The target is BolA domain-containing protein.

Target sequence: MVNSEQIEQAIRASLEPVHVEINDLSGGCGQNFDVLIVSQLFKGKTTLARHRLVNSKLKDILKDIHAFTQKSLTPEEWEARSAAKNGTA
Starting binder sequence: SSDSEAFLLRKGGYVIVVYFHLEKVRDKKGIPFYQITALLELEDLRLGRIIKEMRFVKNLPYGTTFAEALKEYEKFVAGLRKFAEKLIAFYVSQ

Structure prediction before any mutation:
Amino acid sequence: MVNSEQIEQAIRASLEPVHVEINDLSGGCGQNFDVLIVSQLFKGKTTLARHRLVNSKLKDILKDIHAFTQKSLTPEEWEARSAAKNGTA
Amino acid sequence: SSDSEAFLLRKGGYVIVVYFHLEKVRDKKGIPFYQITALLELEDLRLGRIIKEMRFVKNLPYGTTFAEALKEYEKFVAGLRKFAEKLIAFYVSQ
């Protein structure tokens, strides 16, 4: 069974994040996760390339879960998104 | 200003991945607007290949702010995730 700590450890070991958010959507069953990963490693990469990079690093974990959402942002994208959500007009 | 994400769903020998992107683009006259795009790929793991591919585009009104665009993007993502759940369930039921 996969838990949030295993996912976080894998992300921090391989993706150089400046920020990570993990939400277990399955009520602790370890089947559905939302993940936000903020890393400079995503600069210049398309969504597909970011997905493939994350999938390759988390391959063993992803085989054991039903649903996985990855939001893979550069620090600049995350700052803009955060500002838009916090200071919305 | 942009946003992106990928949604992976695994069920019954199938995998759906949906790639989402929100970005500011320009029309033919060079006027900027926000565009939401998605690419949905359905793979049959037994065959080892993609058996269905769908593309989605939503152009937001001129003058939409990034904050407004993010709200529309989040609604679009939520709706398409629900669609993907129904789509994979259909293939599993075959």
């Amino acid at each position: 069974m996969v838990n949030s700590e295993q996912i976080e450890q894998a992300i921090r070991a391989s993706l150089e994040p400046v920020h990570v958010e993990i939400n277990d959507l399955s009520g602790g069953c370890g089947q559905n996760f939302d993940v936000l990963i903020v890393s400079q490693l995503f600069k210049g990469k398309t969504t597909l390339a970011r997905h493939r990079l994350v999938n390759s690093k988390l391959k063993d974990i992803l085989k054991d879960i039903h649903a996985f959402t990855q939001k893979s942002l550069t620090p600049e994208e995350w700052e803009a998104r955060s500002a838009a959500k916090n200071g919305t007009a | 200003s942009s946003d992106s994400e990928a949604f992976l769903l695994r069920k019954g020998g199938y995998v759906i991945v949906v790639y989402f992107h929100l970005e500011k683009v320009r029309d033919k006259k060079g006027i900027p607007f926000y565009q939401i795009t998605a690419l949905l790929e359905l793979e049959d793991l037994r065959l080892g290949r993609i058996i269905k591919e769908m593309r989605f585009v939503k152009n937001l009104p001129y003058g939409t702010t990034f904050a407004e665009a993010l709200k529309e993007y989040e609604k679009f993502v939520a709706g398409l995730r629900k669609f993907a759940e129904k789509l994979i369930a259909f293939y599993v039921s075959q």

Every structure and every effect on binding described here is computed, a model's reasonable guess and not a measurement.

The first mutant pairs D to Q at position 3 with R to T at position 81, and it is predicted to diminish binding. In the parent sequence, D3 sits on the binder's first strand and forms salt bridges with the target's K71 and R81, while the binder's own R81, on its long helix, hydrogen-bonds to the target's T69 and rests against it. Neither replacement is placed with confidence. Probably the loss of charge matters, since Q and T are both neutral, but the pair can't show which mutation costs more. The parent stays.

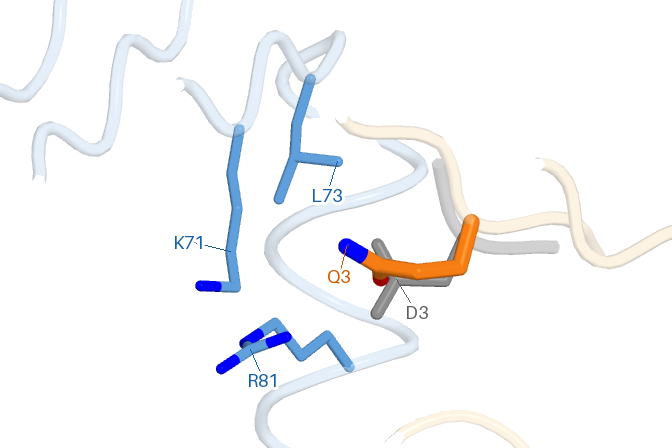
Close-up of D3Q, with the old side chain in gray, the new one in orange and the target's K71, L73 and R81 in blue. Dashes in these pictures mark polar contacts in a single prediction; the text goes by what most predictions agree on, which may be fewer bonds.

Next is R to Y at position 10, also on the first strand. This mutant is predicted to diminish binding, so the parent sequence is kept. R10 pairs backbone to backbone with the target's H66, and its backbone makes a further hydrogen bond to that residue. Y10 keeps the pairing but loses the further bond, while its side chain picks up a hydrogen bond to the target's N55. The new bond evidently doesn't compensate. Perhaps a bulky ring suits this spot less well than a long, flexible, charged chain.

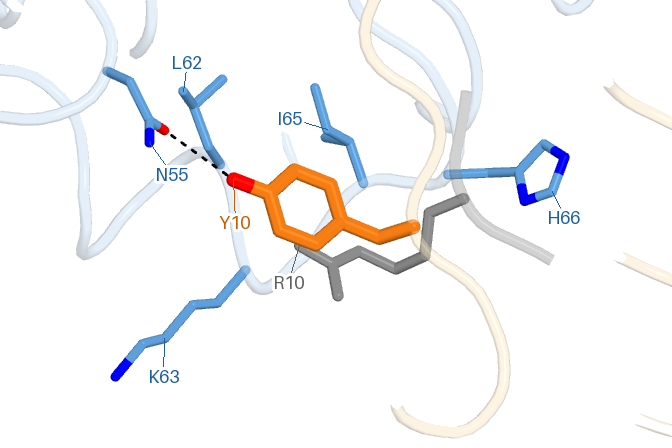
Close-up of R10Y with the target's N55, L62, K63, I65 and H66.

Another mutant combines S to T at position 2 with R to L at position 10. Binding is predicted to diminish sharply, and the parent is unchanged. S2, in the loop before the first strand, only grazes the target's E77, whereas R10 holds the backbone bonds to H66. The model settles on no reliable position for either new residue. Leucine lacks arginine's charge and polarity, which may be the larger loss, though the two mutations aren't separated here.

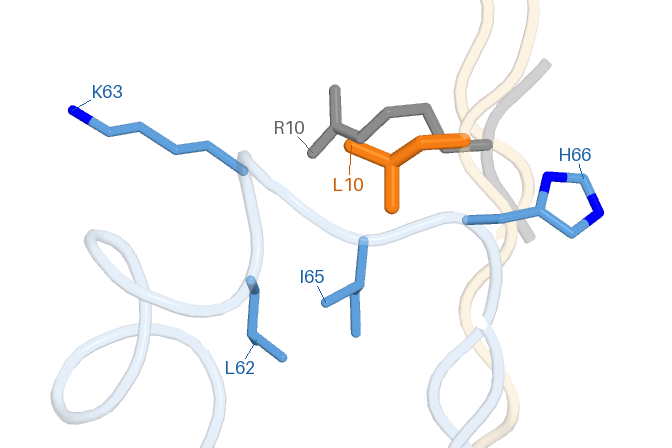
Close-up of R10L with the target's L62, K63, I65 and H66.

Then come D to Y at position 3 and F to H at position 20, made together. The mutant is predicted to diminish binding by a large margin, so the parent sequence stands. D3 has its salt bridges with the target's K71 and R81 to lose; F20, on the second strand, has only a slight touch on T47. Neither new side chain is confidently placed. A neutral tyrosine can't replace an acid's charge between two basic residues, which is a likely part of the cost, but F20H may contribute too.

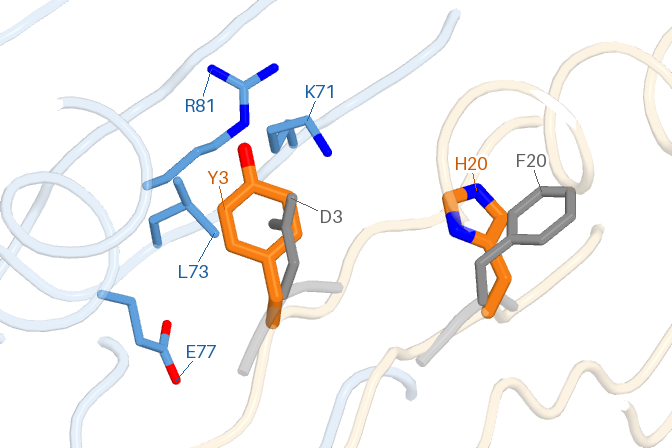
D3Y and F20H laid onto the earlier design's pose, with the target's K71, L73, E77 and R81.

With S to Y at position 4, on the first strand, binding is predicted to diminish, and the parent remains. The small S4 lightly brushes several target residues, among them T47, R50 and K71. Y4 makes fuller contact, lying against the target's T46, T47, R50 and E77. Meanwhile, neighboring D3 loses its salt bridge with K71, although E5 gains contact with T69. The likely reading is that the bulky ring earns its own contacts at the expense of a better one next door.

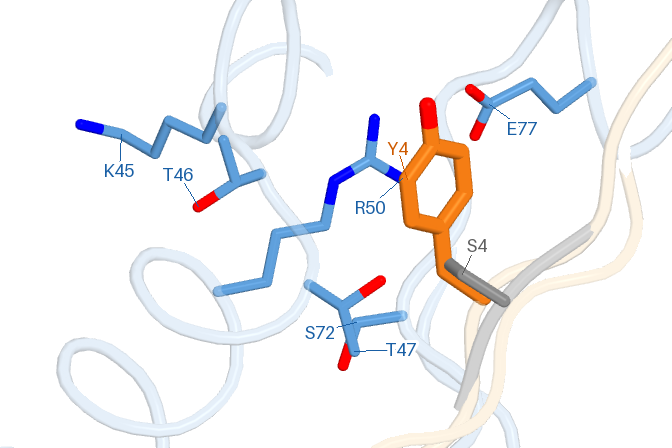
Close-up of S4Y with the target's K45, T46, T47, R50, S72 and E77.

The mutant with K to L at position 11 is predicted to boost binding, and it becomes the new parent sequence. This residue is near the end of the first strand and lies against the target's H66 both before and after the change. Binder residue L9 also gains contact with the target's A67. Leucine may simply be the better partner for this packing, being nonpolar where lysine carries a charge.

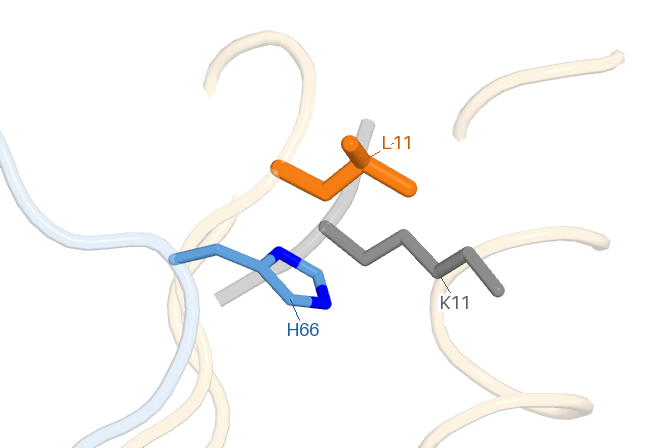
Close-up of K11L with the target's H66.

For L to I at position 70, on the binder's long helix, no real change in binding is predicted, and the parent is retained. L70 just grazes the target's K85, and I70 has no lasting contact with the target. The two side chains are similar in size and equally nonpolar, so there is little here to gain or lose.

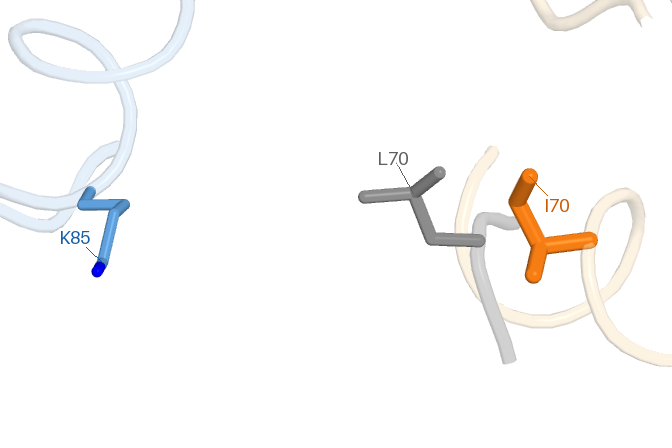
Close-up of L70I with the target's K85.

L to V at position 80, farther along the same helix, is also predicted to leave binding about where it was. The parent sequence carries on. Neither side chain has a steady contact with the target, and this mild trim of a nonpolar residue appears to be tolerated.

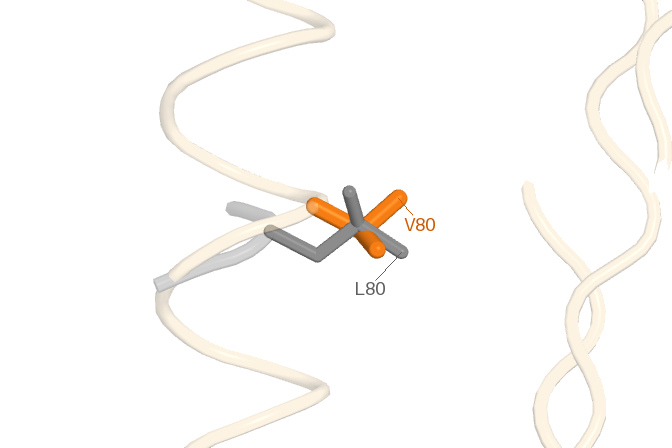
Close-up of L80V, where no target residue is close enough to be drawn.

The next mutant joins D to E at position 3 with A to L at position 6, both on the first strand. It is predicted to diminish binding greatly, so the parent holds. Oddly, the contacts look preserved. E3 keeps the salt bridges with the target's K71 and R81, and L6, like A6, touches H51 and Q70 and pairs its backbone with Q70. The contacts don't explain the drop, and the pair alone can't assign it.

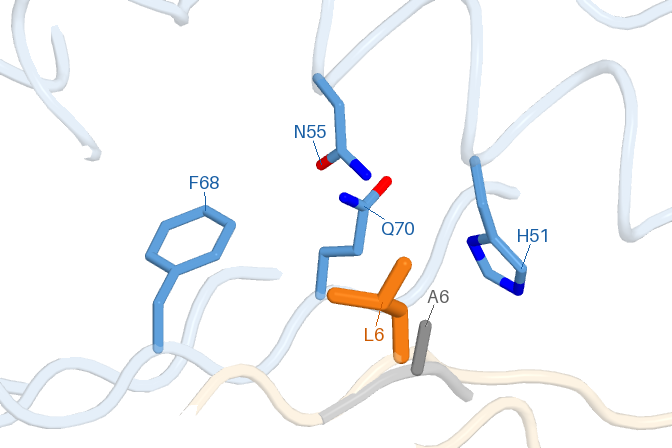
Close-up of A6L with the target's H51, N55, F68 and Q70.

D to E at position 3 on its own is predicted to boost binding, and this mutant is the new parent sequence. E3 makes the same two salt bridges as D3. Elsewhere, E5 loses its salt bridge with K71, and F7 and L9 lose contact with A67, so the tally of contacts doesn't account for the gain. Glutamate's extra length at the same charge may suit the two basic residues. The result also points to A6L as the harmful half of the previous pair.

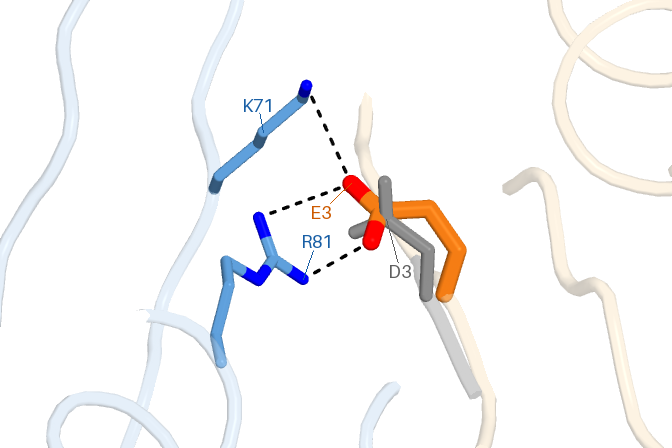
Close-up of D3E with the target's K71 and R81.

L to M at position 9, on the first strand, is predicted to diminish binding strongly. The parent isn't replaced. L9 and M9 both lie against the target's H66, so the listed contacts give no reason for so large a drop. One possibility is that methionine, being more flexible, pays more to be held in place.

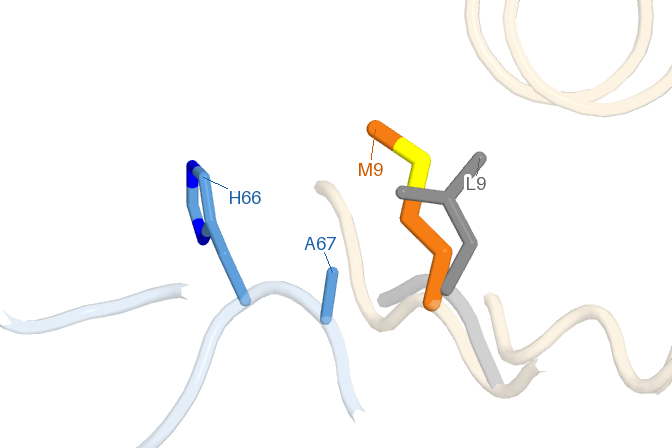
Close-up of L9M with the target's H66 and A67.

Now A to M at position 6: this mutant is predicted to diminish binding, and the parent sequence stays. M6 keeps A6's contacts with the target's H51 and Q70, including the backbone pairing with Q70, and adds F68. In exchange, the binder's Y19, on the second strand, loses its contact with R52. More surface is touched, yet the prediction is worse, which suggests that a larger side chain is poorly accommodated here.

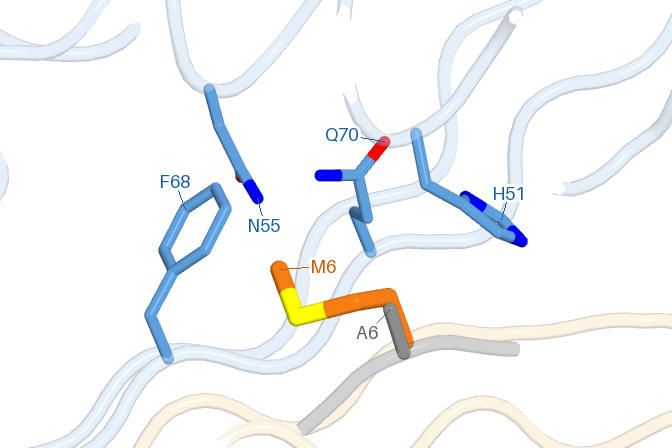
Close-up of A6M with the target's H51, N55, F68 and Q70.

R to V at position 10 is predicted to diminish binding severely, leaving the parent in place. V10 retains both backbone bonds to the target's H66 but loses the contact R10 has with K63. New hydrogen bonds from the binder's H21 to T47 and from its E85 to H66 don't rescue it. With the backbone bonds intact, the side chain itself seems to matter: valine is short and nonpolar, arginine long and charged.

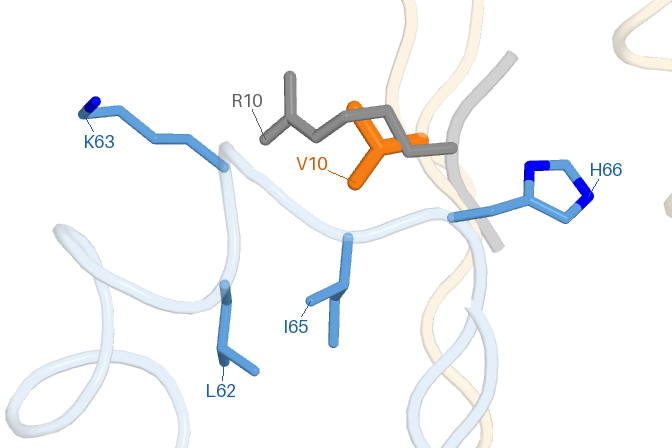
Close-up of R10V with the target's L62, K63, I65 and H66.

With E to N at position 3, binding is predicted to diminish heavily, and the parent is kept. E3's salt bridges with the target's K71 and R81 disappear, and N3 merely skims L73 and R81. The binder's E41, on the third strand, also loses a salt bridge with R52, while helix residues F66 and A67 gain contacts with the target's alanines. Asparagine is polar but uncharged, so it probably can't do the acid's job.

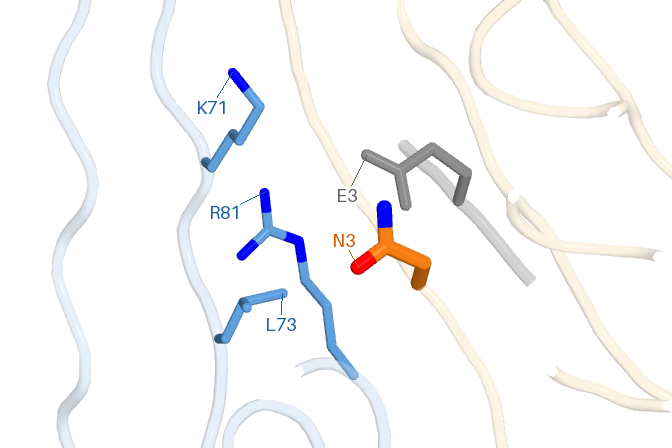
Close-up of E3N with the target's K71, L73 and R81.

A to K at position 78, on the long helix, gives a mutant predicted to diminish binding drastically. The parent sequence doesn't change. Neither A78 nor K78 has a steady contact with the target, so the interface doesn't explain this. The long, charged side chain may instead disturb the binder itself, but that is only a guess.

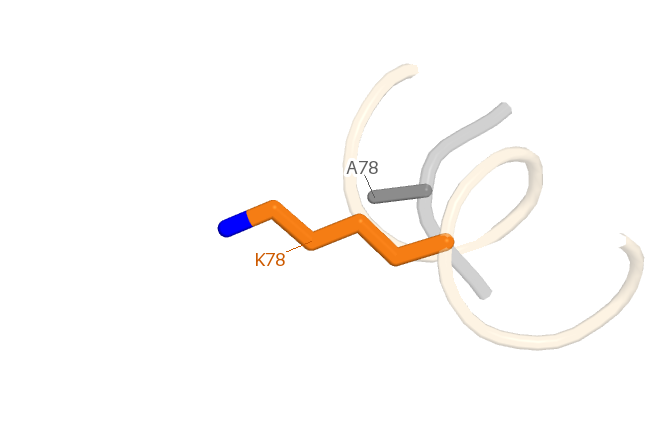
Close-up of A78K, where no target residue is close enough to be drawn.

A double mutant follows, A to P at position 6 and F to A at position 7. It is predicted to diminish binding by a wide margin, and the parent remains as it was. A6 pairs its backbone with the target's Q70, and F7 lightly touches A67, F68 and T69. The model finds no dependable placement for either replacement. Proline lacks the backbone NH that strands use for pairing, a plausible cause, though losing the large F7 side chain may also hurt.

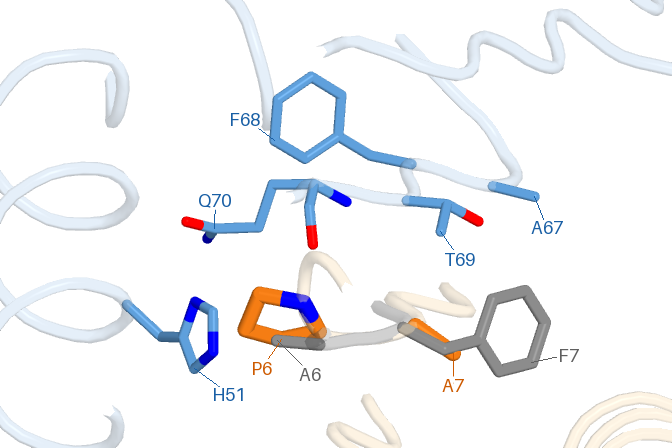
A6P and F7A laid onto the earlier design's pose, with the target's H51, A67, F68, T69 and Q70.

The mutant with A to H at position 6 is predicted to diminish binding markedly, so the parent stands. The contacts of A6 with the target's H51 and Q70 are no longer confidently modelled once histidine is there. As with the other larger side chains at this position, size is the likely problem.

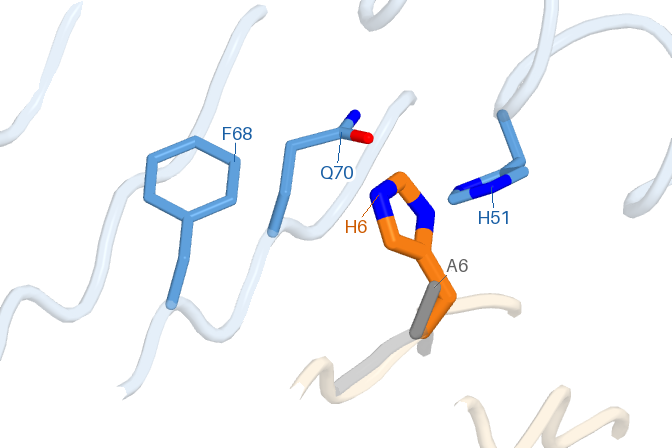
Close-up of A6H with the target's H51, F68 and Q70.

Next, A to S at position 78 and R to K at position 81 are made together on the long helix. The mutant is predicted to boost binding and becomes the parent sequence. S78, like A78, has no steady target contact. K81 keeps the hydrogen bond to the target's T69 but not the packing. Elsewhere, F7 gains contact with A67, E85 hydrogen-bonds to H66, and H21 trades packing on T47 for a hydrogen bond. Lysine preserves the positive charge, which may help, but credit can't be divided between the two.

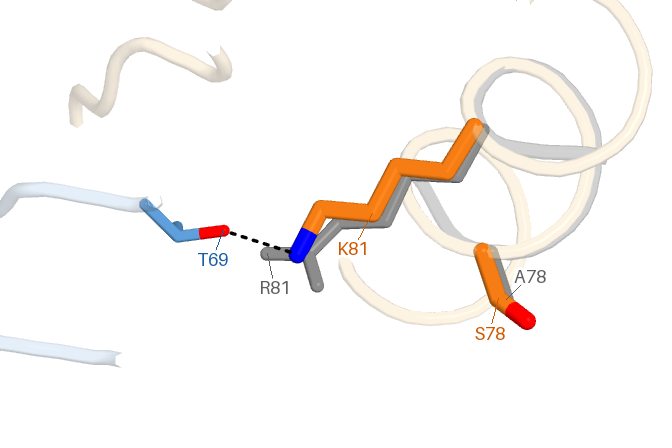
Close-up of R81K and A78S with the target's T69.

R to P at position 10 comes with L to R at position 11 in another mutant, one predicted to diminish binding profoundly. The parent is not displaced. R10's side chain hydrogen-bonds to the backbone of the target's L62 and lies against K63, while its backbone bonds to H66; P10 only skims that region. R11 does gain hydrogen bonds to H66, but L9 and E85 lose their contacts with it. Proline's poor fit in a paired strand is a likely factor, with L11R's share unknown.

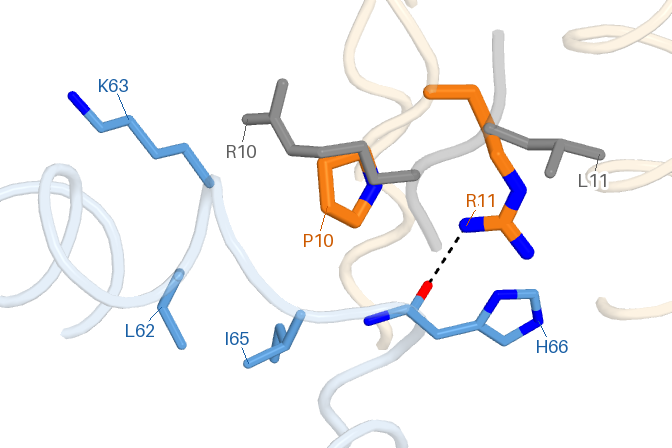
Close-up of R10P and L11R with the target's L62, K63, I65 and H66.

The overall best is therefore the parent sequence with D3E, K11L, A78S and R81K, predicted to bind far better than the starting design.

Final binder sequence: SSESEAFLLRLGGYVIVVYFHLEKVRDKKGIPFYQITALLELEDLRLGRIIKEMRFVKNLPYGTTFAEALKEYEKFVSGLKKFAEKLIAFYVSQ

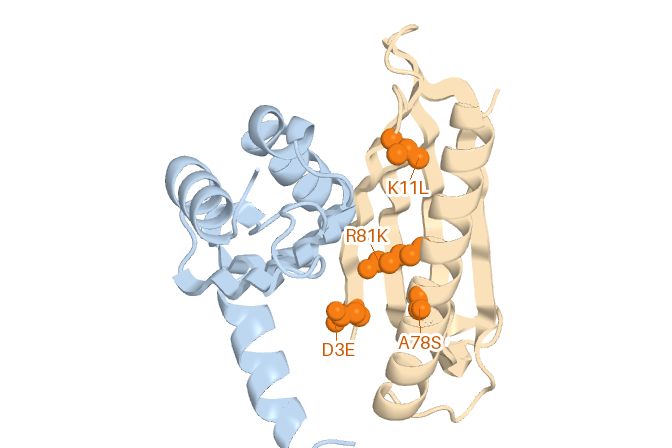
The whole final complex, with the target in pale blue, the binder in pale orange and the side chains that differ from the start as orange spheres.

What does this target want from a binder? The predictions favor a first strand that pairs with the target's H66, F68 and Q70, with side chains chosen position by position. Position 3 favors an acid facing the target's K71 and R81, glutamate over aspartate; asparagine alone fails there, and Q and Y do poorly in pairs. Position 6 favors small alanine, as every larger replacement tried is predicted to be worse. Position 10 favors arginine over Y, V and, in pairs, L and P. Leucine looks best at 9 and better than lysine at 11, both against H66. Serine beats tyrosine at 4.

On the helix, a basic residue at 81 can reach the target's T69, and lysine does well there alongside A78S. Position 78 itself should stay small, since lysine there is predicted to be costly, while 70 and 80 tolerate a mild nonpolar swap. The things to avoid are neutralizing position 3, crowding position 6 and trading away arginine 10. Extra contacts alone are no safe guide: several mutants gain some and are still predicted to bind less well.